The target is calpastatin from Bacteroidota: MAYANNDLTRFLDAQNKLYLTAYSELQKGKKETHWMWFIFPQIKGLGKSTIAKYYALADLKEAEDFLNHPILAKHLIEICKVLLEYKTKSIEAILGELNARKLRSSMTLFSQTENADPIFQEILDVFFLGFSDPLTLAGIAEPEIAMAS

The starting binder is an 80-residue minibinder: MYKKLTPEEREKLRPEYEKAAEYFMKMNGLKTKEDLIAYVKEARKIYEKAAKKRGPSFKKAAYRNLNGLEIILEVLEENQ

All structures and binding outcomes here are computational predictions, and none has been measured.

## Mutant 1: position 27

The first mutation is methionine 27 to glutamate, in the binder's first helix. Met27 rests against the target's Phe128 and hydrogen-bonds through its backbone to the target's Arg101. The mutant ranks about level with the starting design, which remains the running best. Glu27 gives up those contacts for a salt bridge to the target's Arg104, so charge pairing may compensate for the lost hydrophobic contact.

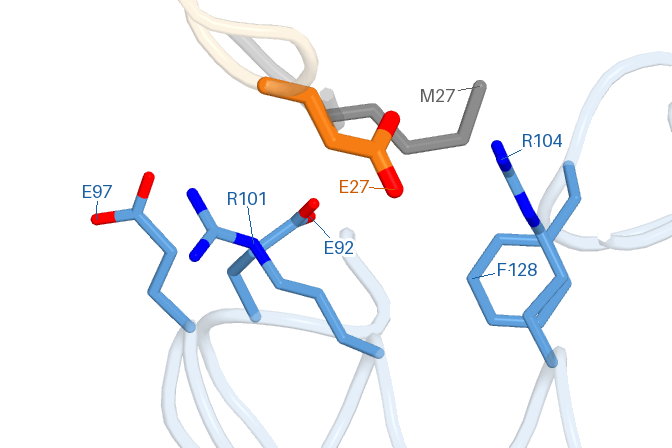
Methionine 27 to glutamate near the target's Arg101, Arg104 and Phe128, with the old side chain gray, the new one orange and target residues blue. Only one of the repeated predictions is pictured each time, with dashes for its possible hydrogen bonds; the text counts only contacts that most of the models share.

## Mutant 2: positions 23 and 49

Tyrosine 23 to isoleucine is paired with lysine 49 to histidine, in the second helix. Tyr23 lies against the target's Glu92 and Leu129, hydrogen-bonding to Glu92 and the Phe127 backbone, while Lys49 forms a salt bridge with the target's Glu142. The ranking hardly moves, and neither mutation is kept. Ile23 retains only Leu129, and His49 touches Glu142 without the bridge. These polar links seem dispensable here.

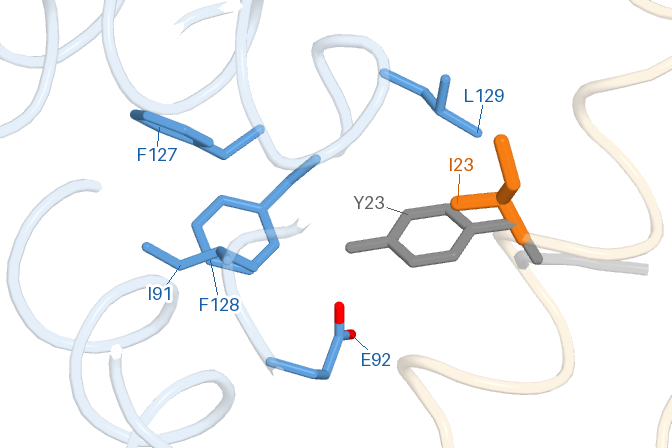
Tyrosine 23 to isoleucine beside the target's Glu92, Phe127 and Leu129.

## Mutant 3: positions 27 and 72

This mutant combines methionine 27 to tyrosine, at the contact with the target's Arg101 and Phe128, and isoleucine 72 to leucine, where the third helix grazes the target's Phe131. It scores below the running best and is dropped. No reliable bound structure emerges. A rigid ring may fit poorly where flexible methionine sat, but either mutation could be responsible.

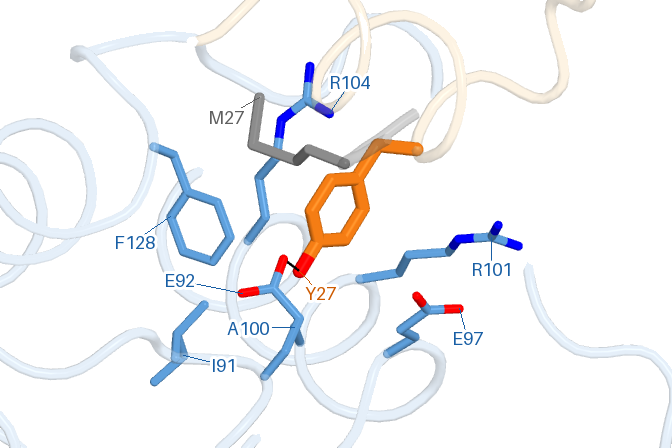
Methionine 27 to tyrosine near the target's Arg101, Arg104 and Phe128.

## Mutant 4: position 46

Isoleucine 46 to phenylalanine alters a second-helix residue that leans on the target's Pro134 and Ala138. The mutant scores above the starting design and becomes the running best. Phe46 keeps only Ala138, but the binder's Ser57 now hydrogen-bonds to the target's Gln112, and its Phe58 reaches the target's Ala141. The gain may come from a shift in how the binder sits rather than from the ring's own contact.

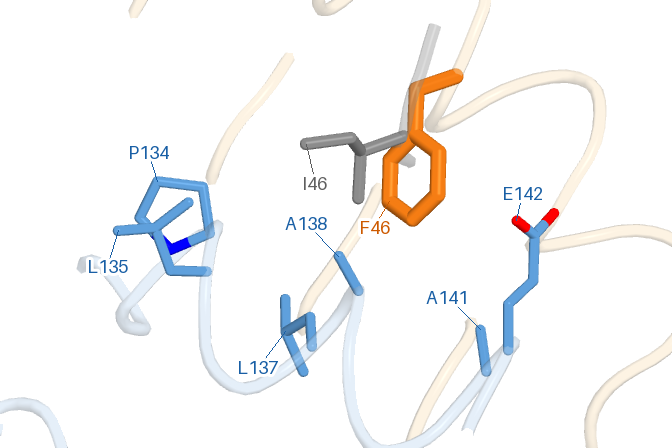
Isoleucine 46 to phenylalanine beside the target's Pro134 and Ala138.

## Mutant 5: positions 16 and 46

Next come glutamate 16 to methionine and phenylalanine 46 to tyrosine. Glu16, in the first helix, only brushes the target's Leu129, and Phe46 sits on the target's Ala138. The pair ranks far lower than the running best and is discarded. Met16 settles against Leu129 and Tyr46 stays on Ala138, but the binder loses contact from Tyr23 to the target's Phe127 backbone and from Phe58 to the target's Ile140. The added hydroxyl may disturb the fit, though its effect is not isolated.

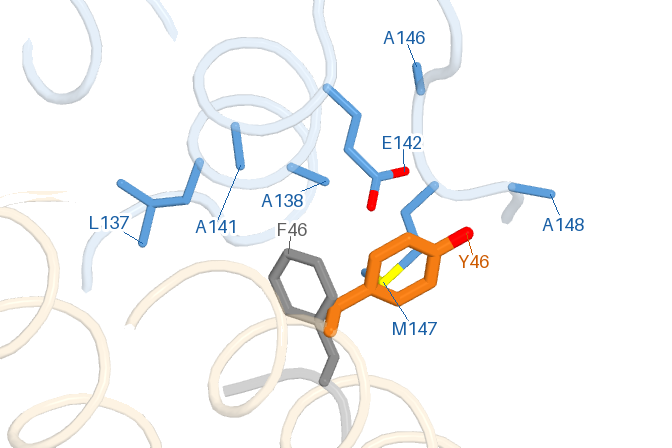
Phenylalanine 46 to tyrosine near the target's Leu137, Ala138 and Ala141.

## Mutant 6: position 58

The mutation is phenylalanine 58 to glutamine, in the third helix. Phe58 covers the target's Leu137, Ile140 and Ala141, and its backbone hydrogen-bonds to the target's Gln112. This mutant falls far below the running best, so Phe58 stays. The prediction finds no dependable pose. The arrangement adopted with Phe46 probably relies on the ring to cover that hydrophobic patch, which a polar amide would do poorly.

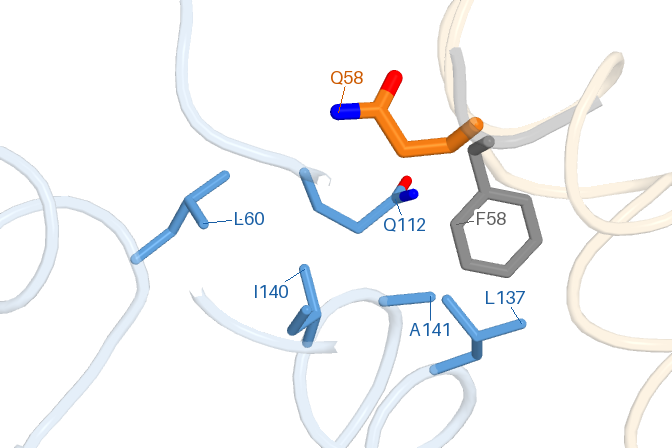
Phenylalanine 58 to glutamine near the target's Gln112, Leu137, Ile140 and Ala141.

## Mutant 7: position 65

Asparagine 65 to serine shortens a third-helix residue that nestles against the target's Phe131 and Ser132 and hydrogen-bonds to the Ser132 backbone. The result ranks far lower, leaving the running best unchanged. Ser65 preserves the hydrogen bond but loses the close fit to both residues. Asparagine's size therefore seems to matter along with its polarity.

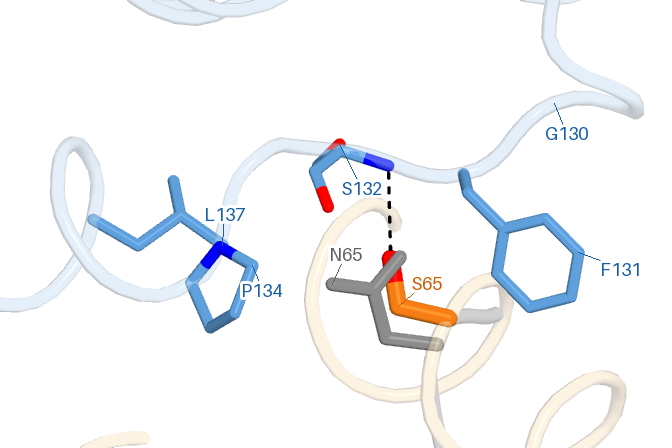
Asparagine 65 to serine beside the target's Phe131 and Ser132.

## Mutant 8: position 69

Leucine 69 to phenylalanine enlarges a third-helix side chain that only skims the target's Phe131 in the running best. The two designs score about the same, and Leu69 is retained. Phe69 makes fuller contact with Phe131, so there appears to be room for a ring, though it brings no predicted advantage.

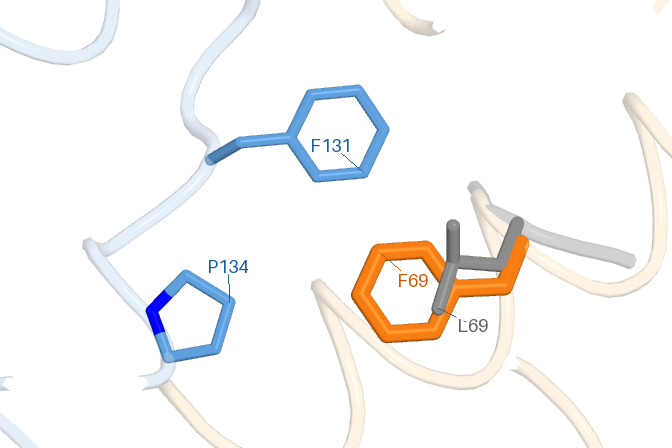
Leucine 69 to phenylalanine near the target's Phe131 and Pro134.

## Mutant 9: positions 28 and 46

Here asparagine 28 to glutamine accompanies phenylalanine 46 to tyrosine. Asn28, in the first helix, hydrogen-bonds to the target's Arg104, and Phe46 contacts the target's Ala138. The mutant scores below the running best and is set aside. The longer Gln28 loses the hydrogen bond, while Tyr46 remains on Ala138. The contacts with the target's Phe127 and Ile140 vanish as in mutant 5, which casts suspicion on the shared tyrosine without proving it the cause.

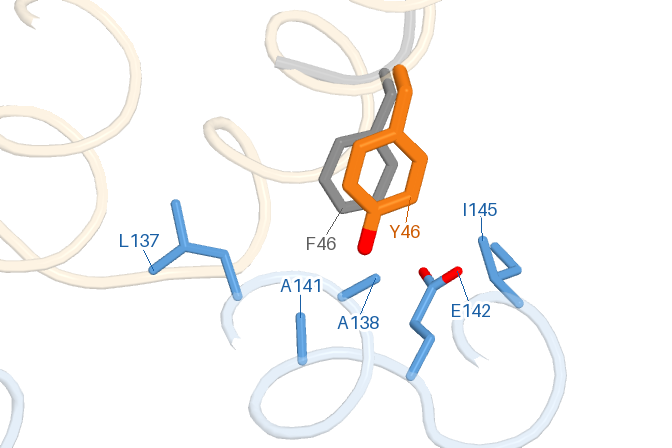
Phenylalanine 46 to tyrosine beside the target's Ala138, Ala141 and Glu142.

## Mutant 10: position 61

Alanine 61 to tryptophan puts the largest side chain at a third-helix site that sits against the target's Leu137. The mutant ranks far lower than the running best and is not kept. It yields no trustworthy complex, most likely because the indole needs more room than the gap between helix and target allows.

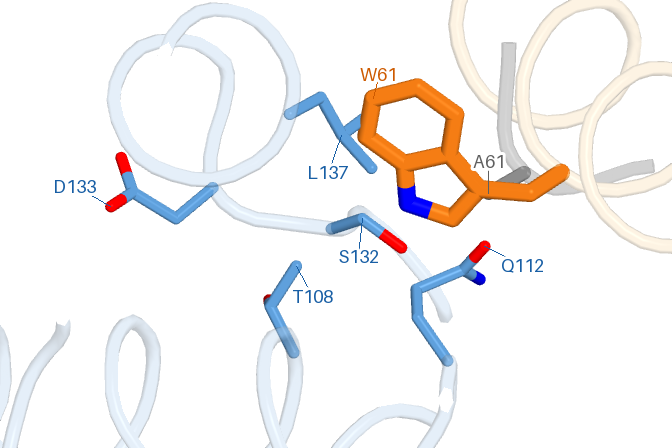
Alanine 61 to tryptophan, with the mutant laid onto the earlier design's pose near the target's Gln112, Ser132 and Leu137.

## Mutant 11: positions 47 and 61

Tyrosine 47 to methionine, in the second helix, comes with alanine 61 to isoleucine. Both original residues touch the target's Leu137. Together the mutations score far below the running best, and both are dropped. Again the binder has no well-defined placement. Crowding by branched Ile61 would agree with the tryptophan result, but losing the Tyr47 ring could also contribute.

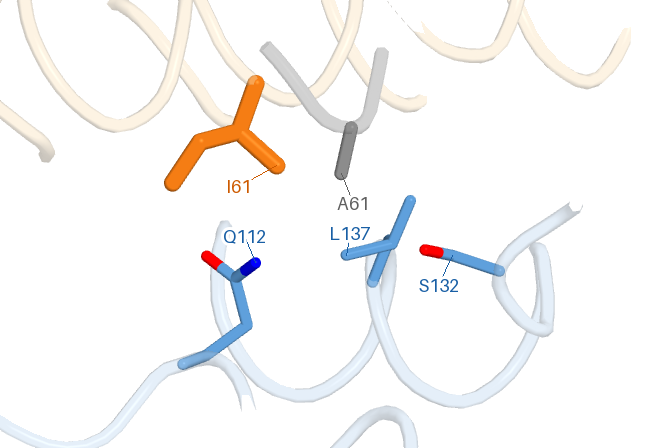
Alanine 61 to isoleucine, with the mutant laid onto the earlier design's pose near the target's Gln112, Ser132 and Leu137.

## Mutant 12: positions 39 and 64

The mutations are tyrosine 39 to histidine and arginine 64 to tryptophan. Tyr39, in the second helix, lightly touches the target's Pro134. Arg64, in the third, forms a salt bridge with the target's Asp125, hydrogen-bonds to its Leu129 backbone and lies along its Gly130. The mutant ranks about even with the running best, which stands. His39 makes no lasting contact. Trp64 keeps the Leu129 and Gly130 contacts and adds the target's Phe131, perhaps offsetting the lost bridge.

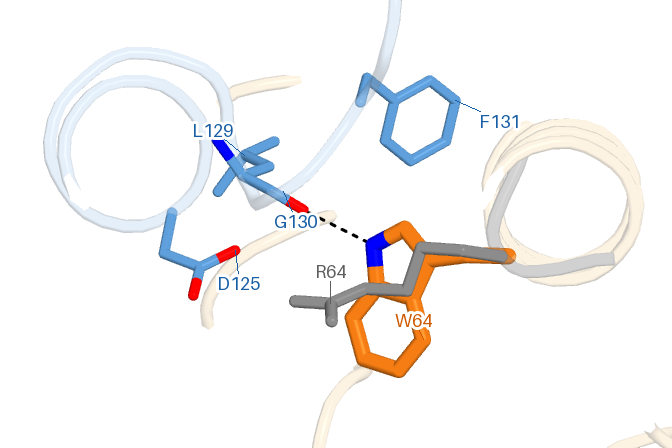
Arginine 64 to tryptophan beside the target's Asp125, Leu129, Gly130 and Phe131.

## Mutant 13: positions 27 and 53

Methionine 27 to alanine is combined with lysine 53 to arginine. Met27 now fits against the target's Arg101, Arg104 and Phe128, whereas Lys53, in the second helix, has no consistent partner. This design scores far below the running best and is discarded. Ala27 scarcely reaches Arg101, and the binder's Tyr23 loses its hold on the target's Glu92 and Phe127. Since Arg53 also finds no partner, the space left at position 27 is the likelier cause.

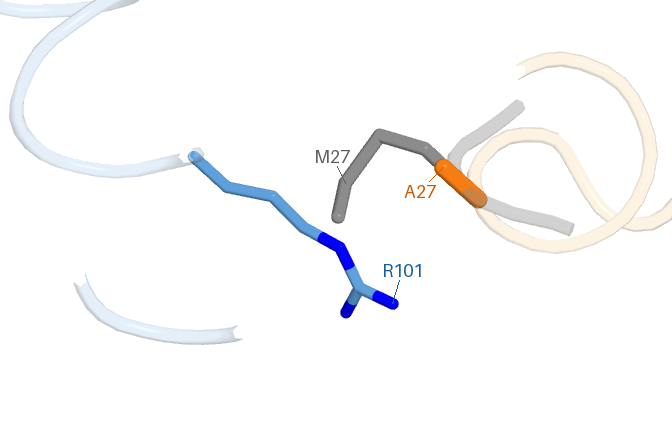
Methionine 27 to alanine near the target's Arg101, with the old binder laid onto the new pose.

## Mutant 14: positions 50 and 64

This mutant carries alanine 50 to arginine and arginine 64 to glycine. Ala50, in the second helix, just reaches the target's Ala141, and Arg64 engages the target's Asp125, Leu129 and Gly130. It ranks lower, so the running best holds. Arg50 lies against Ala141 and gains a salt bridge to the target's Glu142, but Gly64 has no stable contact. Those losses, and glycine's tendency to loosen a helix, plausibly outweigh the new bridge.

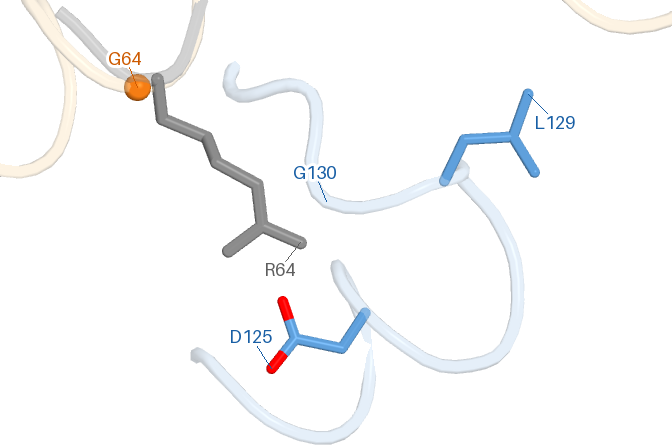
Arginine 64 to glycine beside the target's Asp125, Leu129 and Gly130.

## Mutant 15: positions 27 and 50

Methionine 27 to lysine joins alanine 50 to lysine. Met27 contacts the target's Arg101, Arg104 and Phe128, and Ala50 grazes the target's Ala141. The pair scores far below the running best and is not carried forward. No convincing pose is predicted. The two arginines could repel Lys27, consistent with their tolerance of glutamate there, although Lys50 may share the blame.

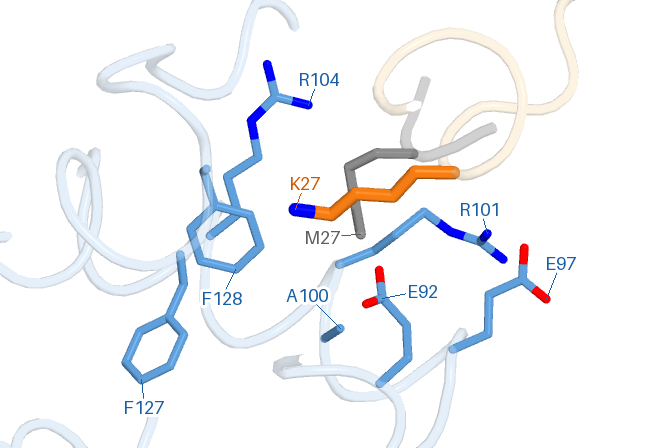
Methionine 27 to lysine, with the mutant laid onto the earlier design's pose near the target's Arg101, Arg104 and Phe128.

## Mutant 16: positions 20 and 46

Alanine 20 to glycine is made with phenylalanine 46 to isoleucine, restoring the original residue. Ala20, in the first helix, rests on the target's Leu129, and Phe46 on its Ala138. The mutant ranks far higher and becomes the running best.

Gly20 hardly touches Leu129, but the binder's Tyr23 regains it. Ile46 meets the target's Pro134 and Leu137, Tyr47 hydrogen-bonds to the target's Ser132 backbone, and Lys49 bridges to the target's Glu142. The hydrogen bonds from Ser57 and Phe58 to the target's Gln112 disappear. This binder differs from the start only by Gly20, so glycine accounts for the gain over that design. Removing the methyl group may let the binder settle differently around Leu129.

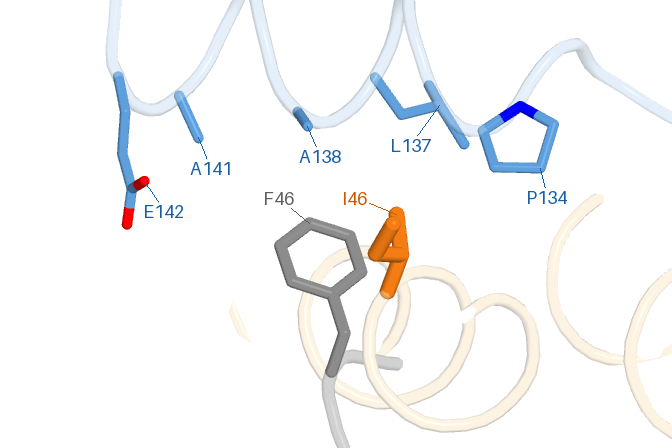
Phenylalanine 46 to isoleucine beside the target's Pro134, Leu137 and Ala138.

## Mutant 17: position 61

Alanine 61 to serine adds a hydroxyl to a residue that now only brushes the target's Gln121. The mutant scores level with the running best, and Ala61 stays. Ser61 makes glancing contact with the target's Gln112, Gln121 and Ser132. Its small size probably explains why it is tolerated, though the bulkier residues were tested in an earlier pose.

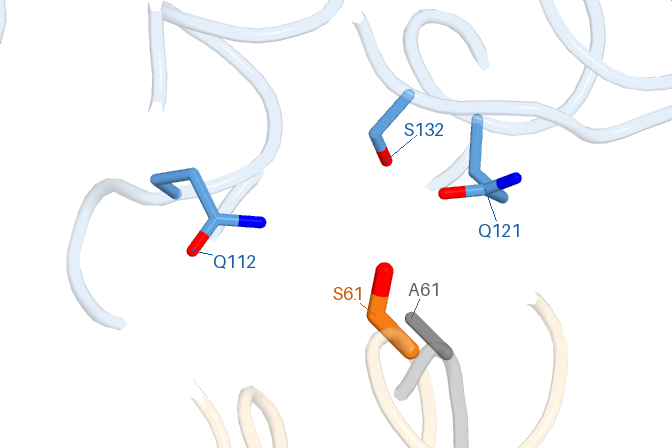
Alanine 61 to serine near the target's Gln112, Gln121 and Ser132.

## Mutant 18: position 69

Leucine 69 to isoleucine moves the branch point of a side chain that now sits against the target's Phe131. The mutant ranks far lower, and Leu69 is kept. Ile69 still meets Phe131, but the binder's Met27 loses that ring and Ile46 loses the target's Leu137. Branching next to the backbone, absent in leucine and phenylalanine, may upset the helix packing, though the contacts do not fully explain so large a drop.

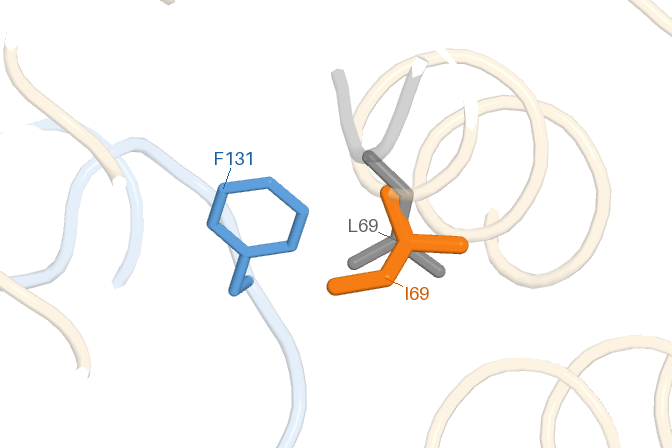
Leucine 69 to isoleucine beside the target's Phe131.

## Mutant 19: position 58

Phenylalanine 58 to glutamine is now made in the binder carrying Gly20 and Ile46, where Phe58 lies against the target's Gln112. The mutant scores above the running best and replaces it. Gln58 stays against Gln112 and hydrogen-bonds to the backbone of the target's Ser111 and Thr113. The binder's Asn65 also gains contact with the target's Phe131 and a hydrogen bond to its Gly130 backbone. The contrast with mutant 6 probably reflects the surroundings: there the ring covered a hydrophobic patch, whereas here the position faces polar groups that suit an amide.

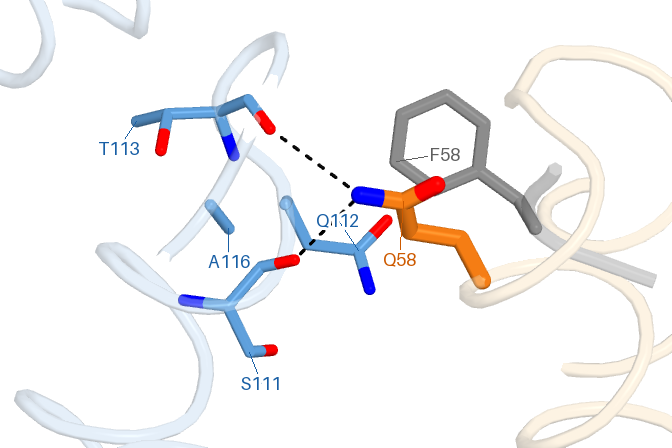
Phenylalanine 58 to glutamine beside the target's Ser111, Gln112 and Thr113.

## What the predictions favor

Mutant 19 is the best design overall. It carries alanine 20 to glycine and phenylalanine 58 to glutamine, ranks far higher than the start and has a confidently predicted interface.

Its sequence is: MYKKLTPEEREKLRPEYEKGAEYFMKMNGLKTKEDLIAYVKEARKIYEKAAKKRGPSQKKAAYRNLNGLEIILEVLEENQ

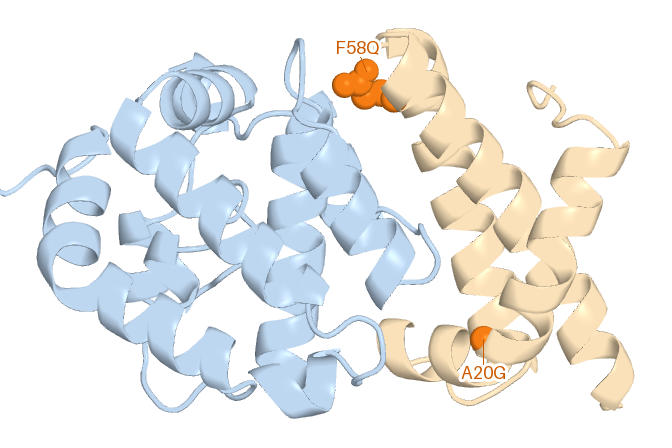
The final complex, with the target pale blue, the binder pale orange and the side chains that differ from the start as orange spheres.

The predictions favor a binder that surrounds the target's Phe131 with aromatic and hydrophobic side chains, here Tyr17, Phe24, Met27, Tyr47 and Leu69. The binder's Tyr39, Ala43, Ile46, Tyr47 and Ala50 extend this cover over the target's Pro134 and Leu137. Glycine is preferred to alanine at binder position 20, and position 61 appears to need a small residue.

Amides suit the target's exposed backbone: Asn65 at its Gly130 and Ser132, and Gln58 at its Ser111 and Thr113, provided the pose turns position 58 toward them. The binder's Lys26, Lys49 and Arg64 pair with the target's Glu97, Glu142 and Asp125, although the last two bridges can be lost at little predicted cost. Binder position 27 accepts methionine or glutamate, and Asn28 hydrogen-bonds to the target's Arg104.

The clearest things to avoid in the binder are tryptophan at 61, serine at 65 and isoleucine at 69. Tested only in pairs, and so less certain, are alanine, lysine or tyrosine at 27, tyrosine at 46, isoleucine at 61 and glycine at 64.